# Designing a minibinder against methylenetetrahydrofolate reductase

A histidine sits on a strand of our target, offering a polar ring among largely hydrophobic neighbours. The protein is methylenetetrahydrofolate reductase from Lactobacillales, and our starting point is an 84-residue minibinder. Every structure here is computed, and every outcome is read from a prediction of the interface rather than measured.

Here is the target: MRSVGYEYNFKVSGACYPEMHPDSKNRVEDIWNLKRKVESGCQQLITQLFFDNDTFYRFQESCTLSGIDVPILAGIMPIINRKQAIRLIQTCQTKVPRKFMAILEKYEYQPESLKEAGLAYALDQIVDLVTQDADGIHLYTMNQAETARYIYQATTAIFQNLSHAS

And here is the starting binder: GRRRRRRRVIVVIEFRLPRLDASIDGDDDDDDDDDDDDEEFEKLKEAGEELAEEAAELENVIVFFVIKDEDGKVLYAMRVRKER

Backbone model:
Amino acid sequence: MRSVGYEYNFKVSGACYPEMHPDSKNRVEDIWNLKRKVESGCQQLITQLFFDNDTFYRFQESCTLSGIDVPILAGIMPIINRKQAIRLIQTCQTKVPRKFMAILEKYEYQPESLKEAGLAYALDQIVDLVTQDADGIHLYTMNQAETARYIYQATTAIFQNLSHAS
Amino acid sequence: GRRRRRRRVIVVIEFRLPRLDASIDGDDDDDDDDDDDDEEFEKLKEAGEELAEEAAELENVIVFFVIKDEDGKVLYAMRVRKER
Repeated sequence: MRSVGYEYNFKVSGACYPEMHPDSKNRVEDIWNLKRKVESGCQQLITQLFFDNDTFYRFQESCTLSGIDVPILAGIMPIINRKQAIRLIQTCQTKVPRKFMAILEKYEYQPESLKEAGLAYALDQIVDLVTQDADGIHLYTMNQAETARYIYQATTAIFQNLSHAS
Repeated sequence: GRRRRRRRVIVVIEFRLPRLDASIDGDDDDDDDDDDDDEEFEKLKEAGEELAEEAAELENVIVFFVIKDEDGKVLYAMRVRKER
């Protein structure tokens, strides 16, 4: 018998922004507003997607120093086609590291290569996050189950070895 | 706190039920929207359930599989983990 879980028990989730909410005057105000959201009942936070893990780690540290103790799930979106990437960069206004931009430029007319590089980029982000003991990963799959399966298959050993961290 | 809670990693797999993105010139005169939406939902649900069950074979992972509509409303959610 599979140990498939039961019906869901939803946690109240709130959005958060590693690169500061555009409506916030400064980072101190941004974190303060987030803390008030958590005090109002959010049981976990899910980040907007980001491509620079250092931005997430600085944000996570700011949350911890301000007394935000709920889990923060890192939002990761594997970019597997160019139109998707451009739309998201324009819409989300997230920092795009030069390395990631170079991938988009290099493989502009090579969709299979772009897909491979995009998956590799997201995988590198996830491996780094797990190595740094992130609370969790929120994977934006864009309805591509094979994307999620690829990432799962590529990280099996890392997740198994979490039980040996003690 | 936070350090003591790192015994399990939370993995959320999100699918989004698209509102048929026939934004191109509508080369689709025979598309029946209602039936196609239900069929698409069931395909996403089956694929996500299978994937979540595979990922949950890892002992220190809790997997949430979620299908949302275009507005971000949760239509289906599932929590899976290995019991041991």

That histidine is the target's H138. The binder's first strand pairs, backbone to backbone, with the target segment from D135 to T141, while its second helix lies against the target's A148, R149 and Y152. Substitutions are always in the binder, and each round is compared with the baseline, the best design so far.

Round 1. We begin with I13W/L44F/E50M. On the first strand, I13 grazes the target's L139, T141 and A148; on the second helix, L44 rests against target N143 and E50 brushes R149. The modelled interface deteriorates, and we keep the starting design. No reliable pose emerges, so we cannot read new contacts. The larger aromatic side chains may crowd the site, but we cannot separate the three substitutions.

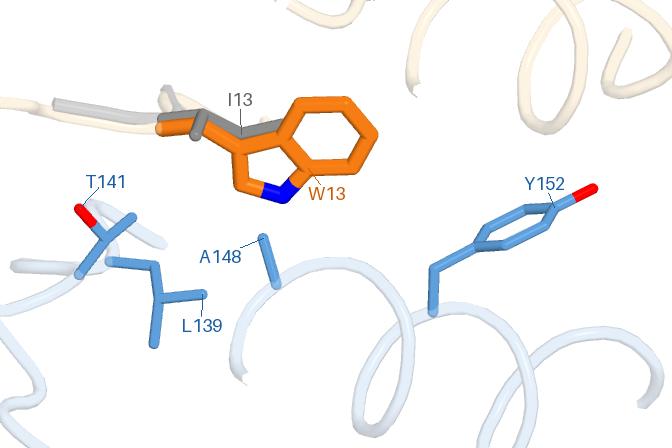
I13W is shown with target L139, T141, A148 and Y152, with the old side chain in gray, the new one in orange and target residues in blue. Dashes in these pictures mark polar contacts in a single prediction; the discussion ignores those that don't recur across predictions.

Round 2. Next comes V9L, on the first strand, where valine lies against the target's F159 and L162. The modelled interface improves greatly, and V9L enters the baseline. Leucine keeps both partners and also reaches target G136, while binder F15 settles against target A148. Leucine extends one carbon farther than valine, so it probably fills this hydrophobic corner more completely.

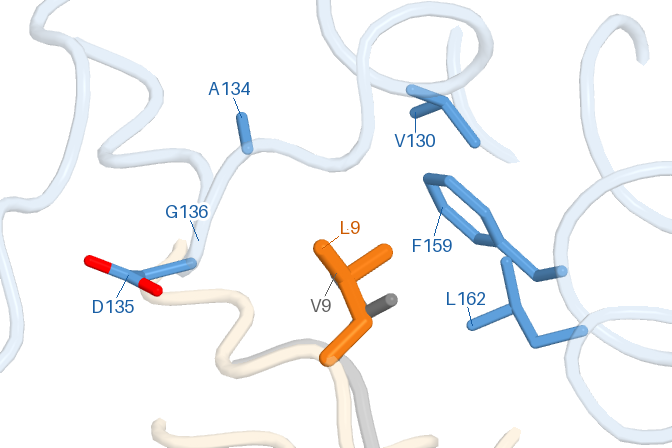
V9L is shown among target V130, A134, D135, G136, F159 and L162.

Round 3. D21E/I24E alters a binder loop where neither residue has a lasting contact with the target. Here the modelled interface improves, so both substitutions are carried forward. The glutamates stay clear of the target too, although binder R16 gains a backbone-to-backbone hydrogen bond with target N143. An indirect effect through the loop is possible, but the contacts offer no direct explanation.

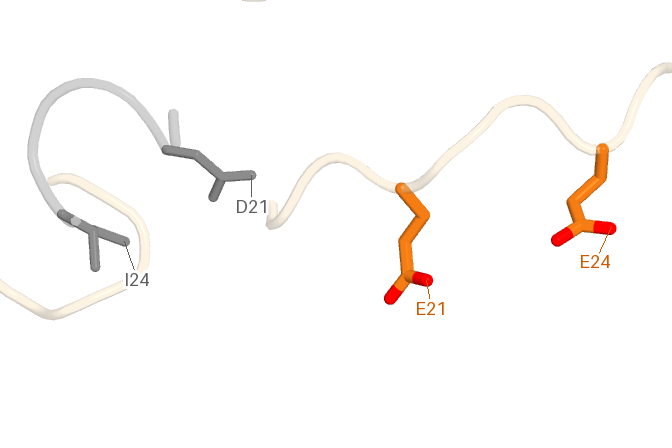
D21E/I24E is shown with the old binder laid onto the new pose and no target residue near enough to draw.

Round 4. Now we try E14I. This first-strand glutamate hydrogen-bonds to the target's H138, lies against H138 and Y140, and bonds through its backbone to L139 and T141. The modelled interface deteriorates sharply, and E14 stays. The prediction yields no dependable pose. Isoleucine suits strands but has no polar group to offer a histidine, so the missing side-chain hydrogen bond is a likely cause.

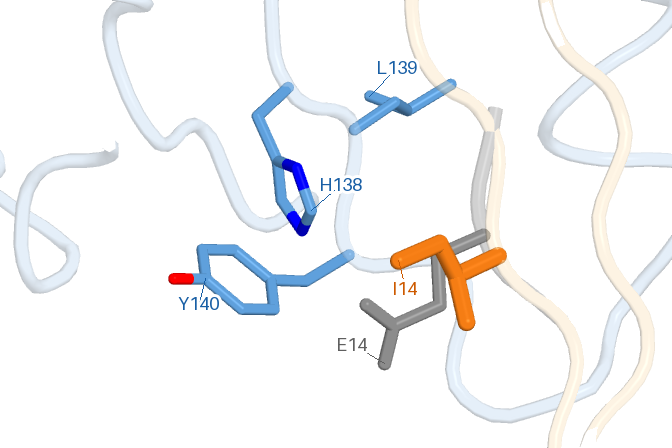
E14I is shown beside target H138, L139 and Y140.

Round 5. In R16N/E53R, the first-strand arginine rests on target M142 and makes backbone hydrogen bonds with M142 and N143, while the helical E53 only skims target V4. We see a large deterioration in the modelled interface and drop the pair. N16 holds on to M142 but loses the bond to N143, and R53 finds no regular partner. The end of the strand pairing may have loosened, though the charge reversal could also contribute.

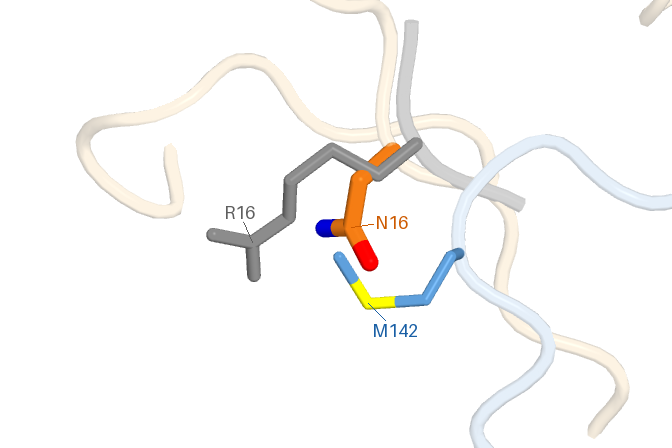
R16N is shown next to target M142.

Round 6. Consider L17A/P18Q/A47V. In the binder loop, L17 has no persistent partner and P18 sits against target N143; the helical A47 grazes target A145. The modelled interface deteriorates markedly, leaving the baseline as it was. A17 remains out of contact, Q18 only brushes N143, and V47 presses on A145 and R149. Binder E54 loses its salt bridge to target R149. Valine may crowd the meeting helices, but the loop changes could matter as much.

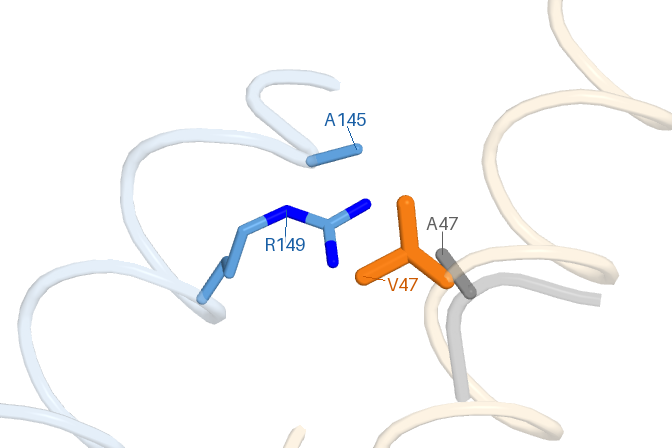
A47V is shown with target A145 and R149.

Round 7. D33L replaces a loop aspartate that makes no sustained contact with the target. The modelled interface is essentially unchanged, and we retain D33. Leucine finds no partner either, which fits a position away from the site. Binder A77 slips off target Y8 at no evident cost.

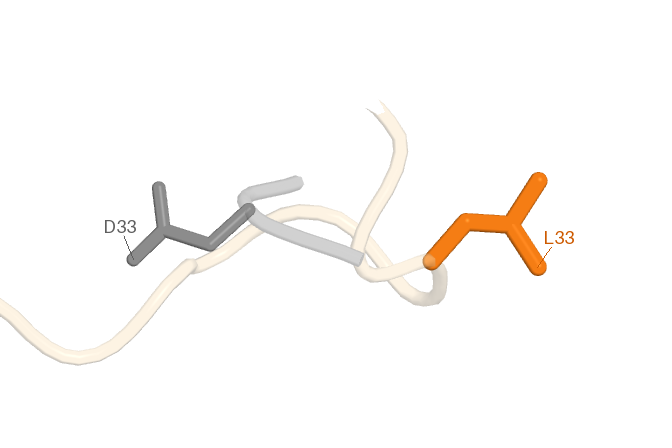
D33L is shown with the old binder laid onto the new pose and no target residue within drawing range.

Round 8. We turn to R7F/E53V/K82L. The loop residues R7 and K82 have no regular target partners, and E53 lightly touches target V4. This time the modelled interface deteriorates severely, and none of the three is kept. F7 lies against target V70, P71 and D135, L82 meets target R2, and V53 still only skims V4. The added contacts do not account for the outcome, although exchanging three charged residues for hydrophobic ones might favor a different arrangement of the binder's surface.

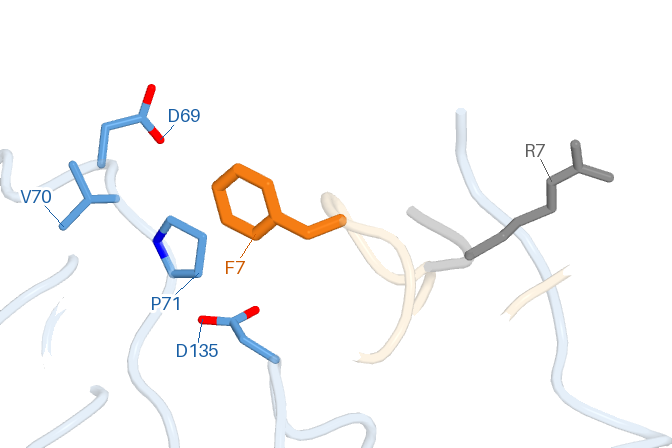
R7F is shown near target D69, V70, P71 and D135, with the old binder laid onto the new pose.

Round 9. A47K/F64L changes the helical alanine that grazes target A145 and a second-strand phenylalanine with no stable target contact. The modelled interface deteriorates substantially, so the baseline stands. K47 still just brushes A145, and L64 skims target Q44. The pose shifts, with binder F15 leaving target A148 and binder R16 leaving M142. Perhaps lysine needs too much room, or the phenylalanine supports the binder's own fold.

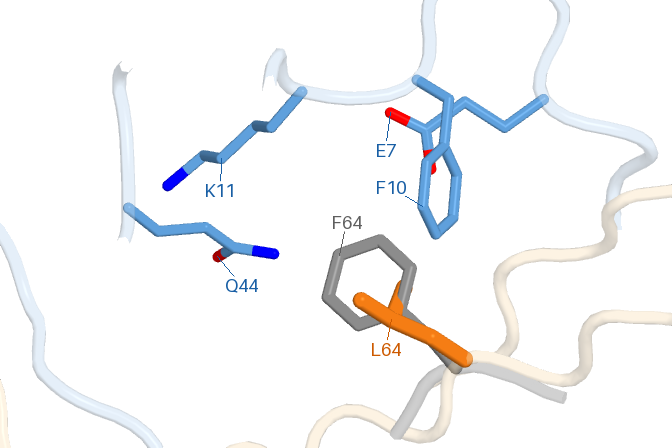
F64L is shown with target E7, F10, K11 and Q44.

Round 10. Take L58Q/E59D/Y76W. In the loop after the second helix, L58 rests on the target's F159 and Q160, and E59 has no lasting partner; on the third strand, Y76 brushes target Y6. The modelled interface improves, and all three join the baseline. Q58 hydrogen-bonds to target Y152 and the backbone of T156, and nestles against Y152, T156 and Q160. D59 grazes target Q160, and W76 grazes Y8. Glutamine's amide seems well suited to this partly polar helix face, though it was never tested alone. Binder E54 loses its salt bridge to target R149, which suggests that bridge is dispensable.

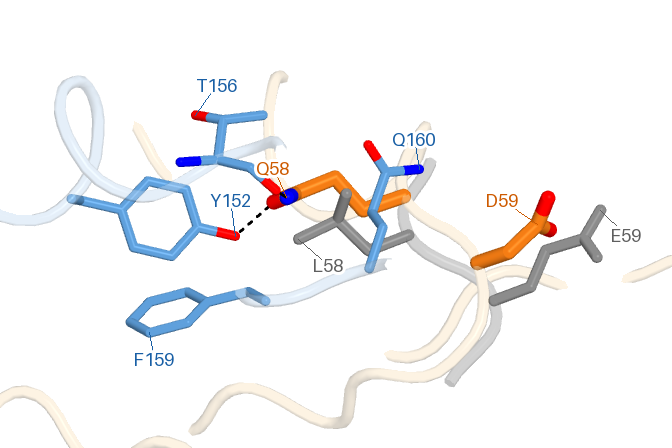
L58Q/E59D is shown with target Y152, T156, F159 and Q160.

Round 11. D35A sits in the binder's second helix, where the aspartate has no consistent target contact. The modelled interface holds about level, and we stay with D35. Alanine likewise stays clear of the target. Elsewhere, binder V61 meets target F159 and binder V66 leaves F10, with little net effect.

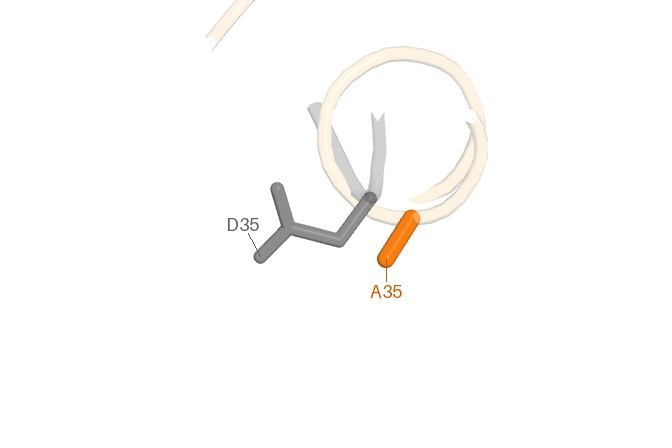
D35A is shown, with no target residue close enough to appear.

Round 12. Next is F15Y/L51F/R79K. First-strand F15 rests on target T141 and A148, helical L51 lies against A148, R149 and Y152, and third-strand R79 skims E7. The modelled interface deteriorates, and we set these aside. Y15 moves to target A145, F51 keeps leucine's partners, and K79 brushes target Y6. Binder Q58 loses its hydrogen bond to target Y152. Enlarging two residues that both face A148 may disturb the fit along that helix.

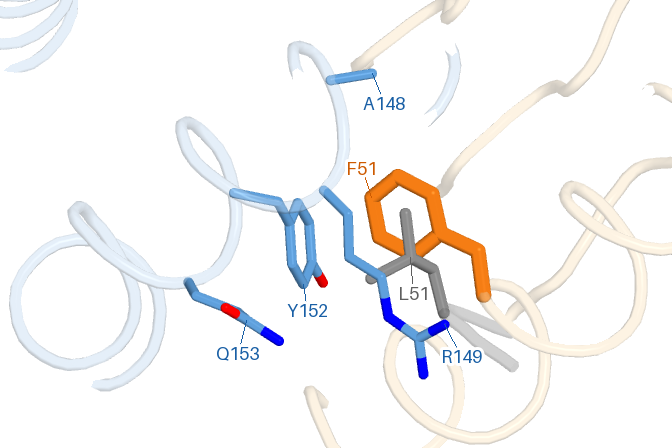
L51F is shown against target A148, R149, Y152 and Q153.

Round 13. P18Q/E40I involves two neighbours of target N143: the loop proline rests against it, and the helical glutamate both touches and hydrogen-bonds to it. There is no appreciable change in the modelled interface, and the baseline remains. Q18 makes a backbone hydrogen bond to N143, while I40 only grazes it. One bond may offset the other. P18Q is tolerated here, which casts some doubt on it as the cause in round 6.

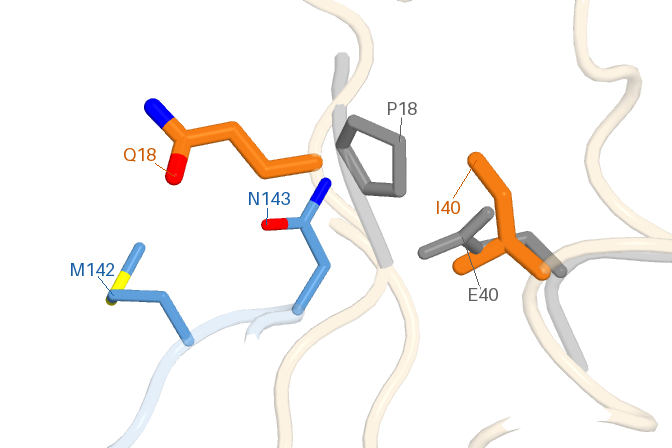
P18Q/E40I is shown beside target M142 and N143.

Round 14. With L51W/E83L/R84H, we revisit the leucine lying on target A148, R149 and Y152, and change two terminal residues with no regular target contact. The modelled interface deteriorates steeply; nothing is adopted. W51 has the same partners as leucine, and the new terminal residues find none. Binder E54 loses a hydrogen bond to target Q153. As with phenylalanine, a large ring may fit poorly at position 51, though both were tested alongside other substitutions.

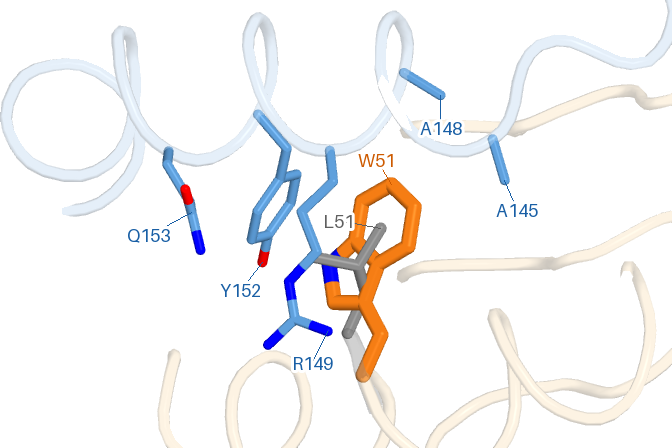
L51W is shown among target A145, A148, R149, Y152 and Q153.

Round 15. A77P changes a third-strand alanine that sits against the target's Y8 and F10. A deterioration of the modelled interface follows, so alanine stays. Proline retains Y8 but loses F10, the pose shifts, and binder Q58 gives up its hydrogen bond to the backbone of target T156. Proline lacks a backbone NH and restricts the chain's geometry, so it probably distorts the strand.

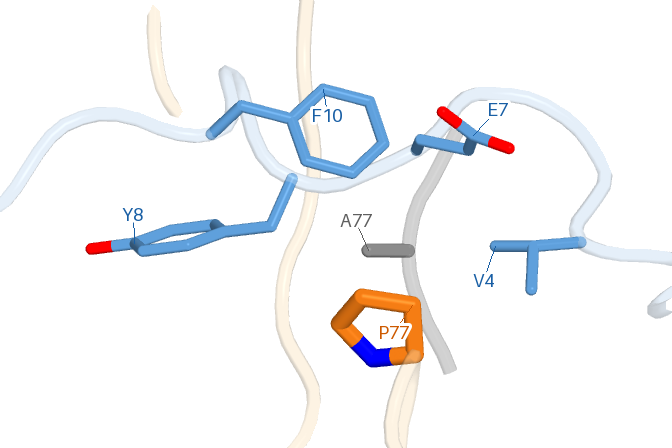
A77P is shown with target V4, E7, Y8 and F10.

Round 16. In E14F/P18A/L44I, we replace the glutamate that hydrogen-bonds to target H138, together with a proline and a leucine that both rest on target N143. The modelled interface deteriorates heavily, and we keep the baseline. F14 preserves the backbone pairing and still lies against H138 and Y140, but the side-chain hydrogen bond is gone. A18 bonds to N143 through the backbone, and I44 keeps leucine's contact. Round 4 makes position 14 the leading suspect.

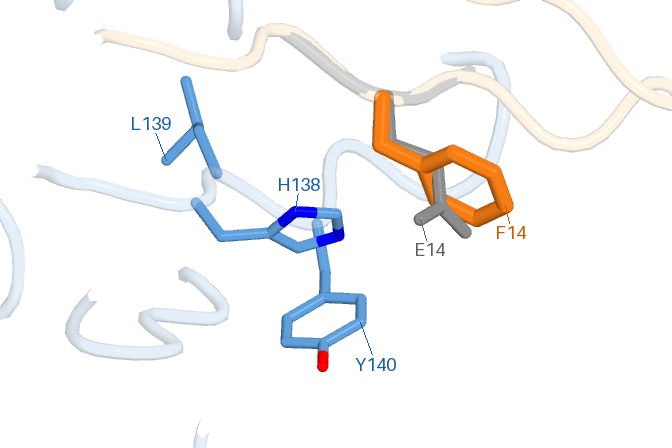
E14F is shown with target H138, L139 and Y140.

Round 17. Now consider V12E/E14L/R79Q. First-strand V12 pairs with the backbone of target I137 and L139 and touches H138; E14 hydrogen-bonds to H138, and R79 skims target E7. The modelled interface deteriorates, and the baseline is retained. L14 keeps the backbone bonds and its contact with target H138 and Y140, E12 takes over hydrogen bonding to H138, and Q79 rests on target Y8. The relocated glutamate may compensate in part, since the setback is milder than with isoleucine or phenylalanine at position 14, but that remains an inference.

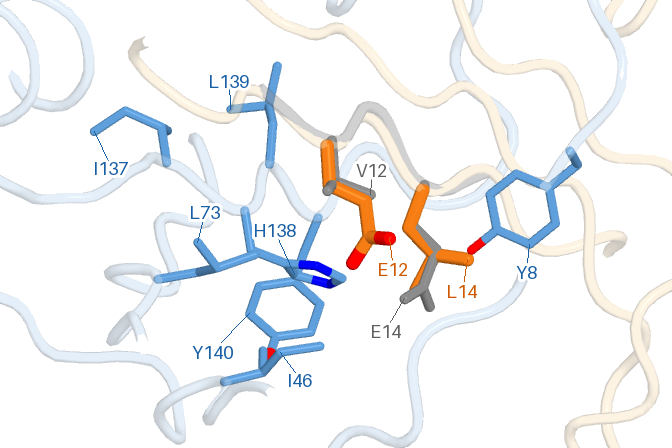
V12E and E14L are shown with nearby target residues, including I137, H138, L139 and Y140.

The best design overall is the one from round 10, carrying V9L/D21E/I24E/L58Q/E59D/Y76W. Its modelled interface is confidently predicted and greatly improved over the start.

Its sequence is: GRRRRRRRLIVVIEFRLPRLEASEDGDDDDDDDDDDDDEEFEKLKEAGEELAEEAAEQDNVIVFFVIKDEDGKVLWAMRVRKER

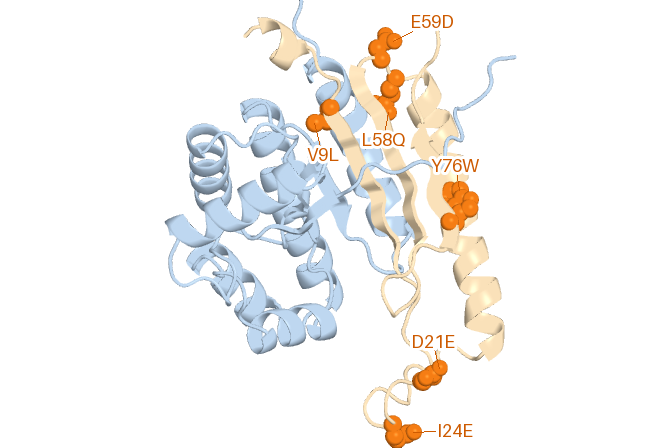
The whole final complex is shown with the target in pale blue, the binder in pale orange and the side chains that differ from the start as orange spheres.

So what does this target want? The predictions favor a binder strand that pairs with the target's backbone from D135 to N143. Along that strand, the clearest evidence supports leucine at binder position 9, against target F159 and L162, and glutamate at 14, hydrogen-bonded to target H138. The favored design also keeps hydrophobic V11, I13 and F15 against the target, with R16 lying on target M142.

Beside the strand, and with less certainty because the substitutions came in groups, the predictions favor a small alanine at binder position 47, leucine at 51 against target A148, R149 and Y152, and glutamine at 58 to hydrogen-bond with target Y152 and T156. They disfavor hydrophobic replacements for binder E14, proline at 77, and combinations that put large rings at 13, 44 or 51. Extra contacts alone do not ensure a better predicted interface: this site appears to favor hydrophobic side chains of the right size, with polar partners for its polar groups.